The target is a DUF559 domain-containing protein from Verrucomicrobiota: MKLLRHRDAIPPSRLERKFFLFWQSLGGPDLKREFRFHQTRKWRADFAHIESRTLIEIEGGIYIQGRHNRPQGFAADAEKYLEAALDGWCVLRLTELQITASTVERIIALIQTAGVKSV

The starting design is a 64-residue minibinder: MLELLEAIFEDIDEDLVELFEEVLKAMNPKQREKFFERAIKYAKKNFNEETFEKFKKKFEKFMQ

This is the structural model for those sequences.
Amino acid sequence: MKLLRHRDAIPPSRLERKFFLFWQSLGGPDLKREFRFHQTRKWRADFAHIESRTLIEIEGGIYIQGRHNRPQGFAADAEKYLEAALDGWCVLRLTELQITASTVERIIALIQTAGVKSV
Amino acid sequence: MLELLEAIFEDIDEDLVELFEEVLKAMNPKQREKFFERAIKYAKKNFNEETFEKFKKKFEKFMQ
Repeated sequence: MKLLRHRDAIPPSRLERKFFLFWQSLGGPDLKREFRFHQTRKWRADFAHIESRTLIEIEGGIYIQGRHNRPQGFAADAEKYLEAALDGWCVLRLTELQITASTVERIIALIQTAGVKSV
Repeated sequence: MLELLEAIFEDIDEDLVELFEEVLKAMNPKQREKFFERAIKYAKKNFNEETFEKFKKKFEKFMQ
């Protein structure tokens, strides 16, 4: 059991870490990380808020300037998010451009309204 | 929150602290004030009086 805290965990990307720091600093509720939302497919979401049934995807790894449209990659993403939506998930996709205090605060407000039952 | 506050207080994760400074600078004063209040309440609940005062001084400097 060597270097478990350093190499055996999937380290968060810098963008995922930045998003999470905004989330914590702005008072966001707990999120599940790398959440499997499908019974049989290997799909996972970077973050999930179960109570509001919301998935949050940080799109740092597929954001490439000047990249050709690749129908297979686009179609695969479309399938993933279609199936999430059909199963009742609200899917939020954030690039570096969306990882801001304003956007994160708006997302927190959204899920707290949807996830908190008025009594 | 505890791990984040401990990392800042002890300076044990330089990359995390640097990224957090970037996050704080991107927040407006109202958002930073709310975070400061949450952090102080958390620290007051979880630290003894001596440790809390030491943390508060360092945290106020960090939030400048």

The site centres on a target helix carrying basic R14, R17 and K18, hydrophobic F20, L21 and F22, and then Q24, S25 and L26. Nearby loops and helical E105 border it. The binder's second helix lies against this surface, flanked by its first and third. Every structure and binding outcome described here is computed, and none is measured.

The first variant combines L19Y, E22S and V23N in the second helix. Binder L19 rests against target R14, R17, K18 and L21, binder E22 forms salt bridges with target R14 and K18, and binder V23 covers target L21 and F22. Predicted binding is greatly reduced, with no reliable placement of the binder. Losing charge pairing and hydrophobic fit together is a plausible cause.

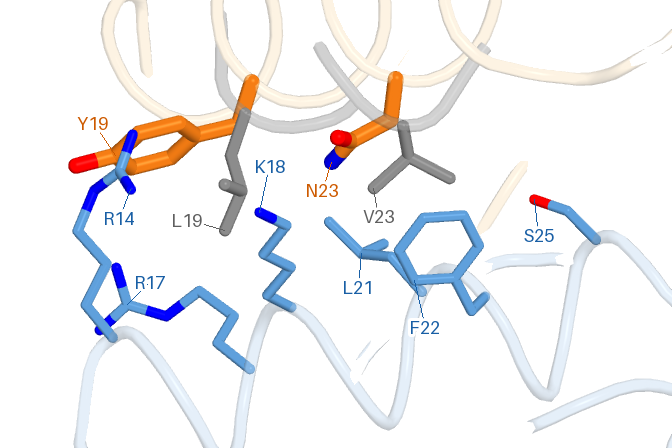
L19Y and V23N overlaid on the earlier pose near target R14, R17, K18, L21 and F22, with old side chains gray, new ones orange and target residues blue. The close-ups each come from a single predicted structure, whose polar contacts are dashed; the text follows the consensus of the predictions, so the two can differ.

L16A and E22A shorten a leucine touching target L21 and the glutamate paired with target R14 and K18. This variant comes out far behind in the prediction, and its position is uncertain. Alanine can neither pair charges nor fill a leucine's space, and either loss may matter.

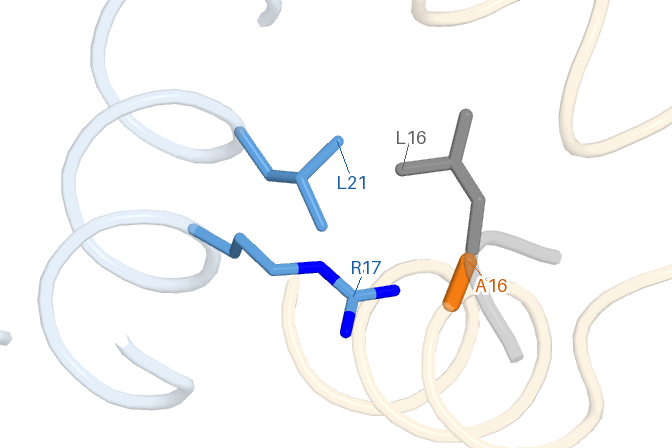
L16A beside target R17 and L21.

E22D shortens that same acid, while R38Q replaces a third-helix arginine grazing target Q24, S25 and G27. The pair is expected to reduce affinity. Binder Q38 hydrogen-bonds to the backbone of target G27, but binder D22 finds no stable partner, suggesting that the charge needs glutamate's reach.

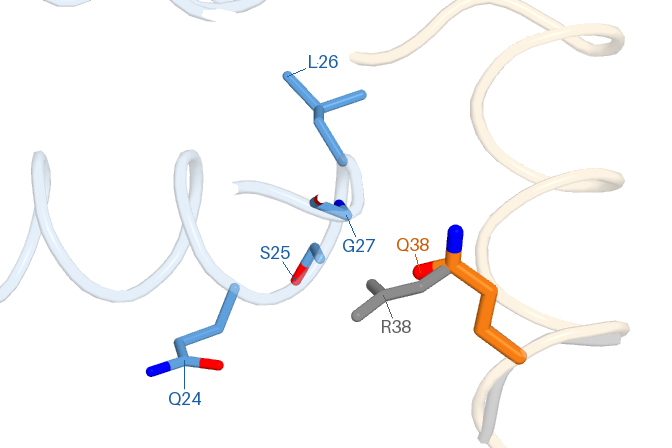
R38Q near target Q24, S25, L26 and G27, with the old binder overlaid on the new pose.

M1S and L2F alter the binder's N-terminus, where the methionine brushes target Q24 and the leucine has no lasting contact. Predicted binding is improved, and this becomes the current lead. Both new residues lightly touch target Q24, and the serine also approaches target D30. The benefit may be indirect, since binder L4 now also nestles against target I10, P11 and F20.

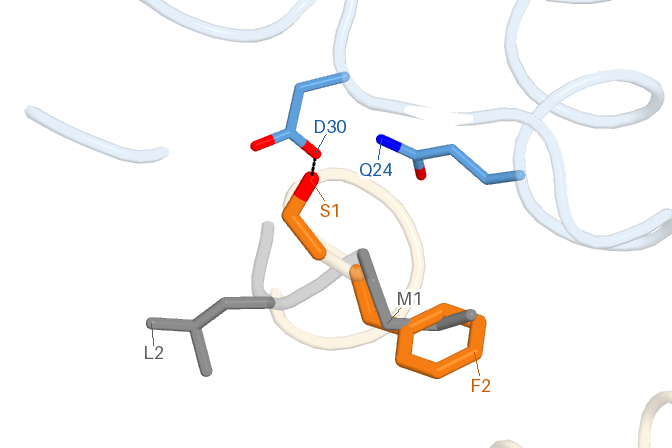
M1S and L2F near target Q24 and D30, with the old binder overlaid on the new pose.

S1Y replaces that serine near target Q24 and D30, and A7L enlarges a first-helix alanine just reaching target I10. The variant is expected to be a weaker binder than the current lead. Binder L7 meets target I10 more fully, while binder Y1 loses the faint contact with target D30. These changes do not readily explain the result.

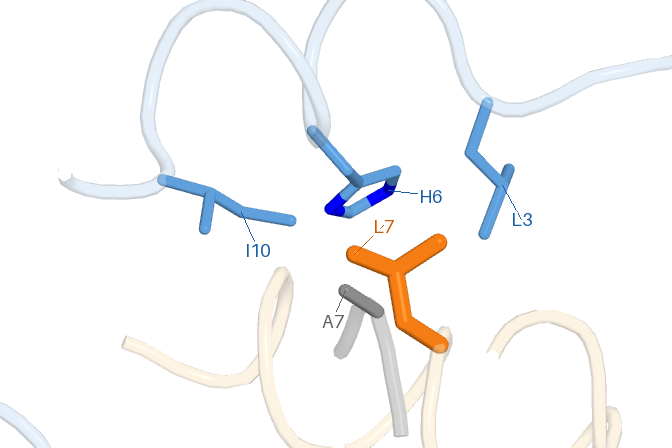
A7L beside target L3, H6 and I10.

S1A changes the same serine, and F35M replaces a third-helix ring lying against target S25. Predicted binding is essentially unchanged, so the current lead stays. Binder M35 keeps the contact, and the backbone of binder A1 hydrogen-bonds to target D30. Binder E3 and A7 reach target L4, but the glutamate also nears the like-charged target D30, perhaps offsetting these gains.

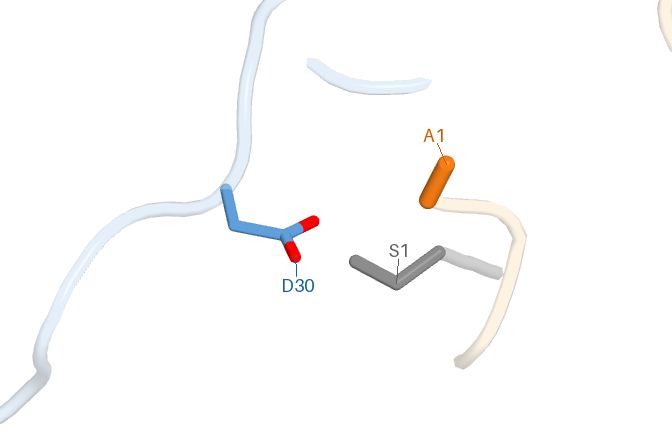
S1A beside target D30.

E10L changes a first-helix residue with no persistent target contact, and Q31Y replaces a third-helix glutamine that touches target L26 and hydrogen-bonds to target E105. Together they are expected to reduce affinity sharply. Binder Y31 retains only the contact with target L26. The missing hydrogen bond is a likely contributor, although binder L10, still away from the target, could affect the fold.

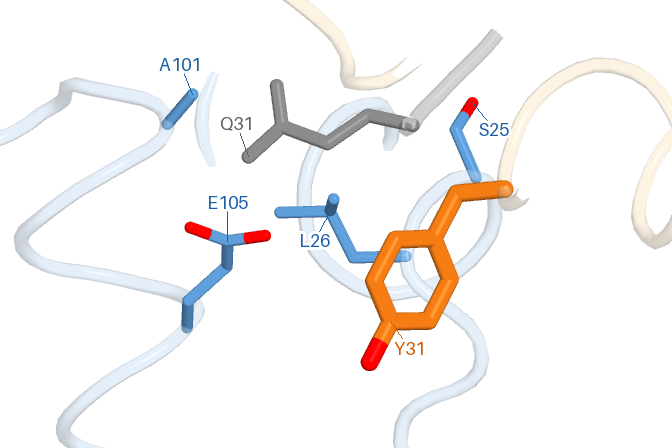
Q31Y among target S25, L26, A101 and E105.

The next variant carries L4M and R38Y. Binder L4 sits among target I10, P11, F20 and L21, while binder R38 now hydrogen-bonds to the backbone of target S25 and lies along target L26 and G27. The variant comes out behind in the prediction. Binder M4 gains target R17 but loses target I10 and a backbone hydrogen bond to target Q24. Binder Y38 merely skims target Q24, so lost hydrogen bonding at either position may be responsible.

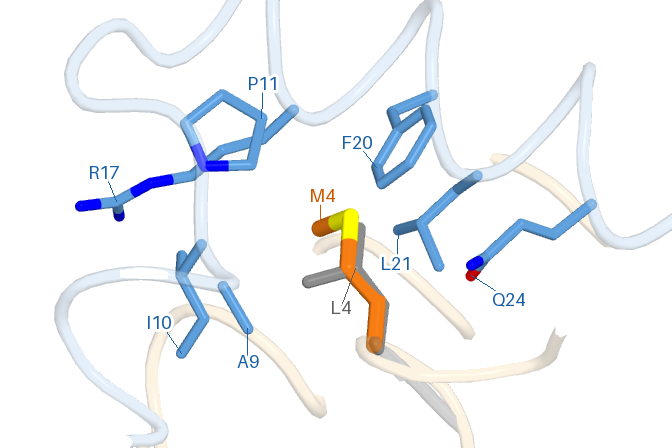
L4M among target I10, P11, R17, F20, L21 and Q24.

F2Y, E3L and E22R follow. Binder F2 grazes target Q24, binder E3 touches target A9 and hydrogen-bonds to target Q24, and binder E22 pairs with target R14 and K18. A much weaker binder is expected, and no dependable pose emerges. Arginine facing the basic patch would probably be repelled, though its effect is not isolated.

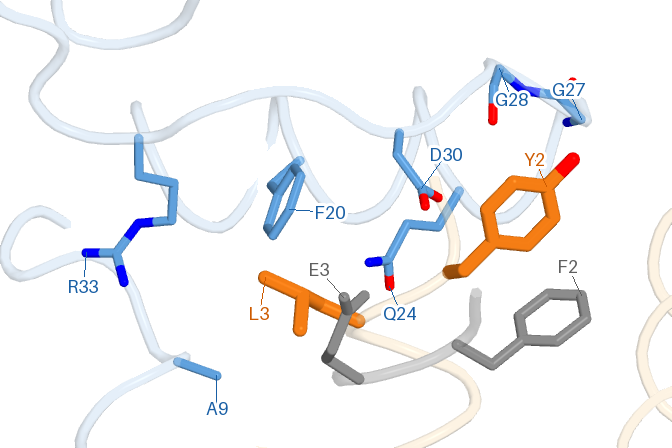
E3L and F2Y overlaid on the earlier pose near target A9, F20, Q24 and D30.

V23Q, A26I and M27L span the end of the second helix and the following loop. The valine contacts target L21 and F22, the alanine target F22, and the methionine target S25 and L26. Predicted binding is reduced. Binder Q23 and I26 keep those contacts, and the glutamine adds hydrogen bonds to the backbone of target K18 and F22. However, binder L27 touches the target only lightly and binder L19 loses target R14, suggesting that the added bulk disturbs the fit.

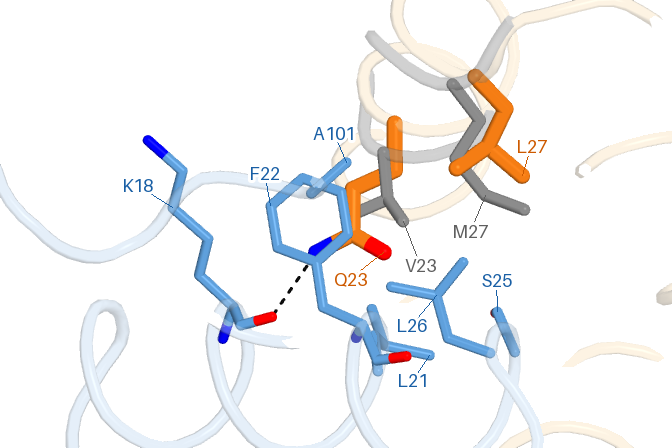
V23Q and M27L near target K18, L21, F22, S25 and L26.

E3P removes the glutamate contacting target A9 and Q24, and A7Y replaces the alanine at the edge of target I10. The variant comes out ahead in the prediction and becomes the current lead. Binder P3 leans on target Q24, while binder Y7 spreads across target H6, A9 and I10. The ring may cover this loop better than alanine or leucine, and proline may stiffen the binder's N-terminus.

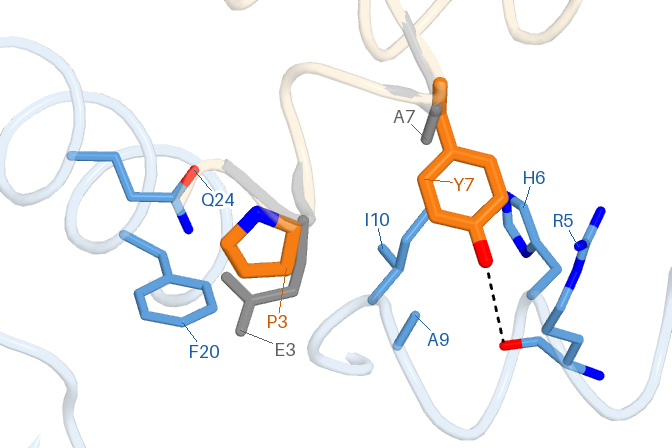
A7Y and E3P near target H6, A9, I10, F20 and Q24.

L5I, A26G and N48S replace, respectively, a first-helix leucine grazing target L21 and Q24, the alanine against target F22, and a loop asparagine without stable target contact. This set is expected to enhance affinity and is carried forward as the current lead. Binder I5 presses against target Q24 and hydrogen-bonds to it through its backbone, and binder L4 gains target R17. Binder G26 makes little contact but may leave room for binder M27, which now reaches target F22. Binder S48 stays off the interface.

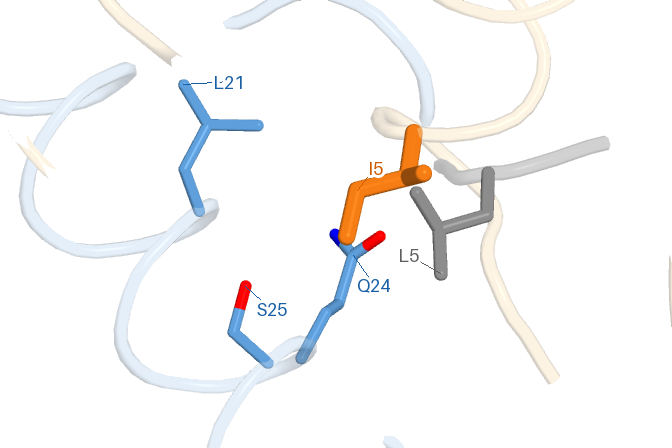
L5I beside target L21, Q24 and S25.

L19I and V23S change the leucine spanning target R14, R17, K18 and L21 and the valine over target L21 and F22. Predicted binding is strongly reduced. Both positions lose target L21, the binder shifts, and binder L4 leaves target P11 and R17. A new salt bridge from binder D13 to target R17 apparently cannot make up for the lost hydrophobic packing.

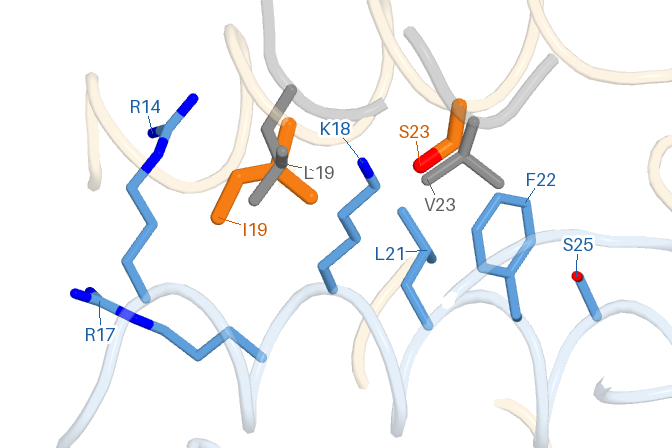
L19I and V23S near target R14, R17, K18, L21 and F22.

L16F and R38F replace a leucine loosely touching target R17 and L21 and the arginine now hydrogen-bonded to the backbone of target Q24 and S25. The variant falls far behind in the prediction. Binder F16 only brushes target R17, binder F38 has no lasting contact, and the pose moves, loosening binder P3 and L4. Phenylalanine cannot donate arginine's hydrogen bonds, which probably contributes.

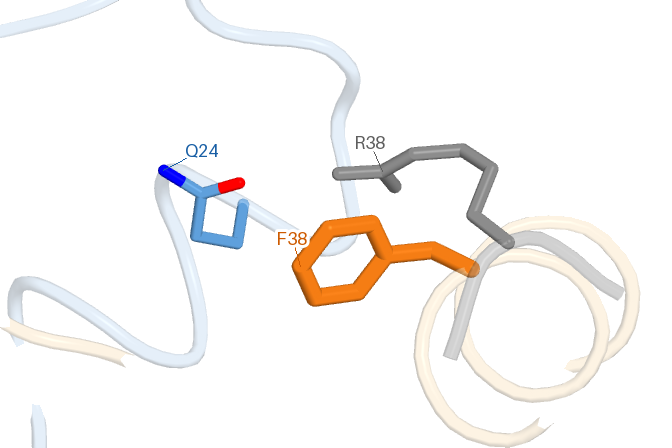
R38F near target Q24, with the old binder overlaid on the new pose.

I5P changes the isoleucine whose backbone bonds to target Q24, and E22V removes the acid now paired with target R14. The variant is expected to be a far weaker binder. Binder P5 disengages, binder V22 scarcely reaches target K18, and binder L4 slips off target I10 and P11 as the pose shifts. Proline lacks a backbone NH and valine lacks charge, so two polar anchors probably fail together.

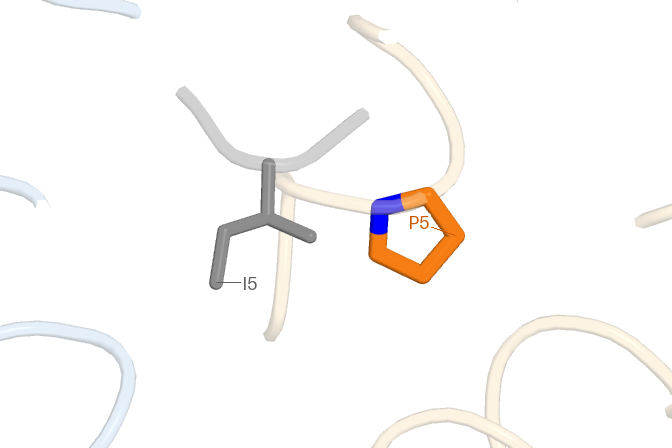
I5P, with the old binder overlaid on the new pose and no target residue close enough to draw.

L16M, L19D and F35Y alter the leucine near target R17 and L21, the leucine spanning target R14, R17, K18 and L21, and the ring against target S25. Predicted binding is greatly reduced. Binder Y35 keeps its contact and binder M16 meets target L4 and R17. Binder D19 forms salt bridges with target R14 and R17 but abandons target K18 and L21, and the shifted pose pulls binder L4 from target I10 and P11. Charge pairing here seems a poor substitute for leucine's packing.

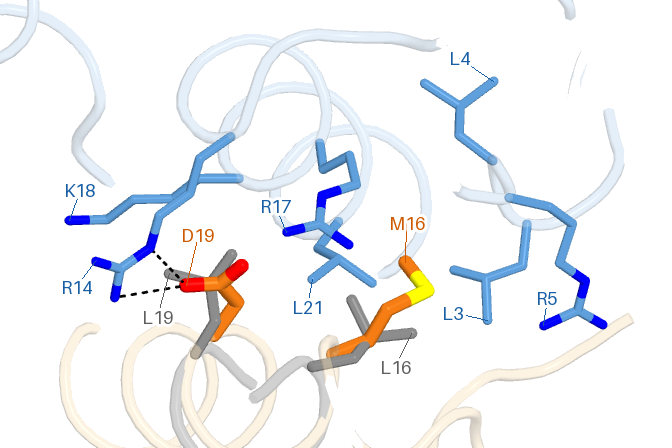
L19D and L16M near target L4, R14, R17, K18 and L21.

The best design carries M1S, L2F, E3P, L5I, A7Y, A26G and N48S. It comes out far ahead of the start in the prediction, with a confidently modelled interface: SFPLIEYIFEDIDEDLVELFEEVLKGMNPKQREKFFERAIKYAKKNFSEETFEKFKKKFEKFMQ

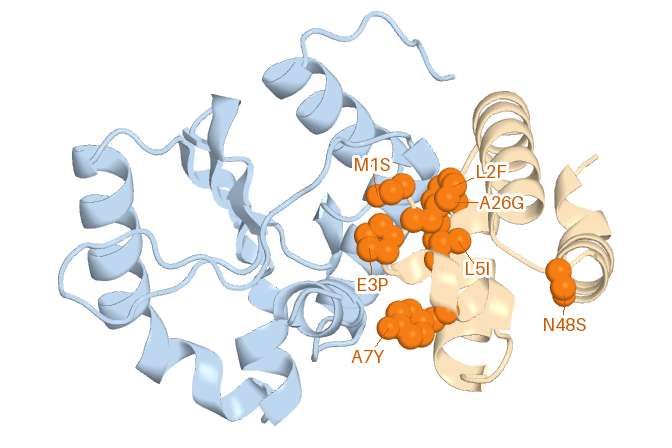
The final complex, with the target pale blue, the binder pale orange and side chains that differ from the start as orange spheres.

Because mutations come in groups, individual preferences remain inferences. The predictions favor nonpolar cover around target L21 from binder L4, L19, F20 and V23, with binder L4 also reaching target I10, P11 and F20, and binder M27 lying across target F22, S25 and L26. They favor a glutamate at binder position 22 for target R14, a glutamine at 31 for target E105, and an arginine at 38 for the backbone of target Q24 and S25. At the edges, they favor binder F2, P3 and I5 around target Q24, an aromatic at 7 over target A9 and I10, and a small residue at 26, while 35 appears to accept phenylalanine or methionine. They disfavor shortening, removing or reversing the acid at binder position 22, replacing the leucine at 19, polar residues at 23, aromatics at 31 or 38, and proline at 5.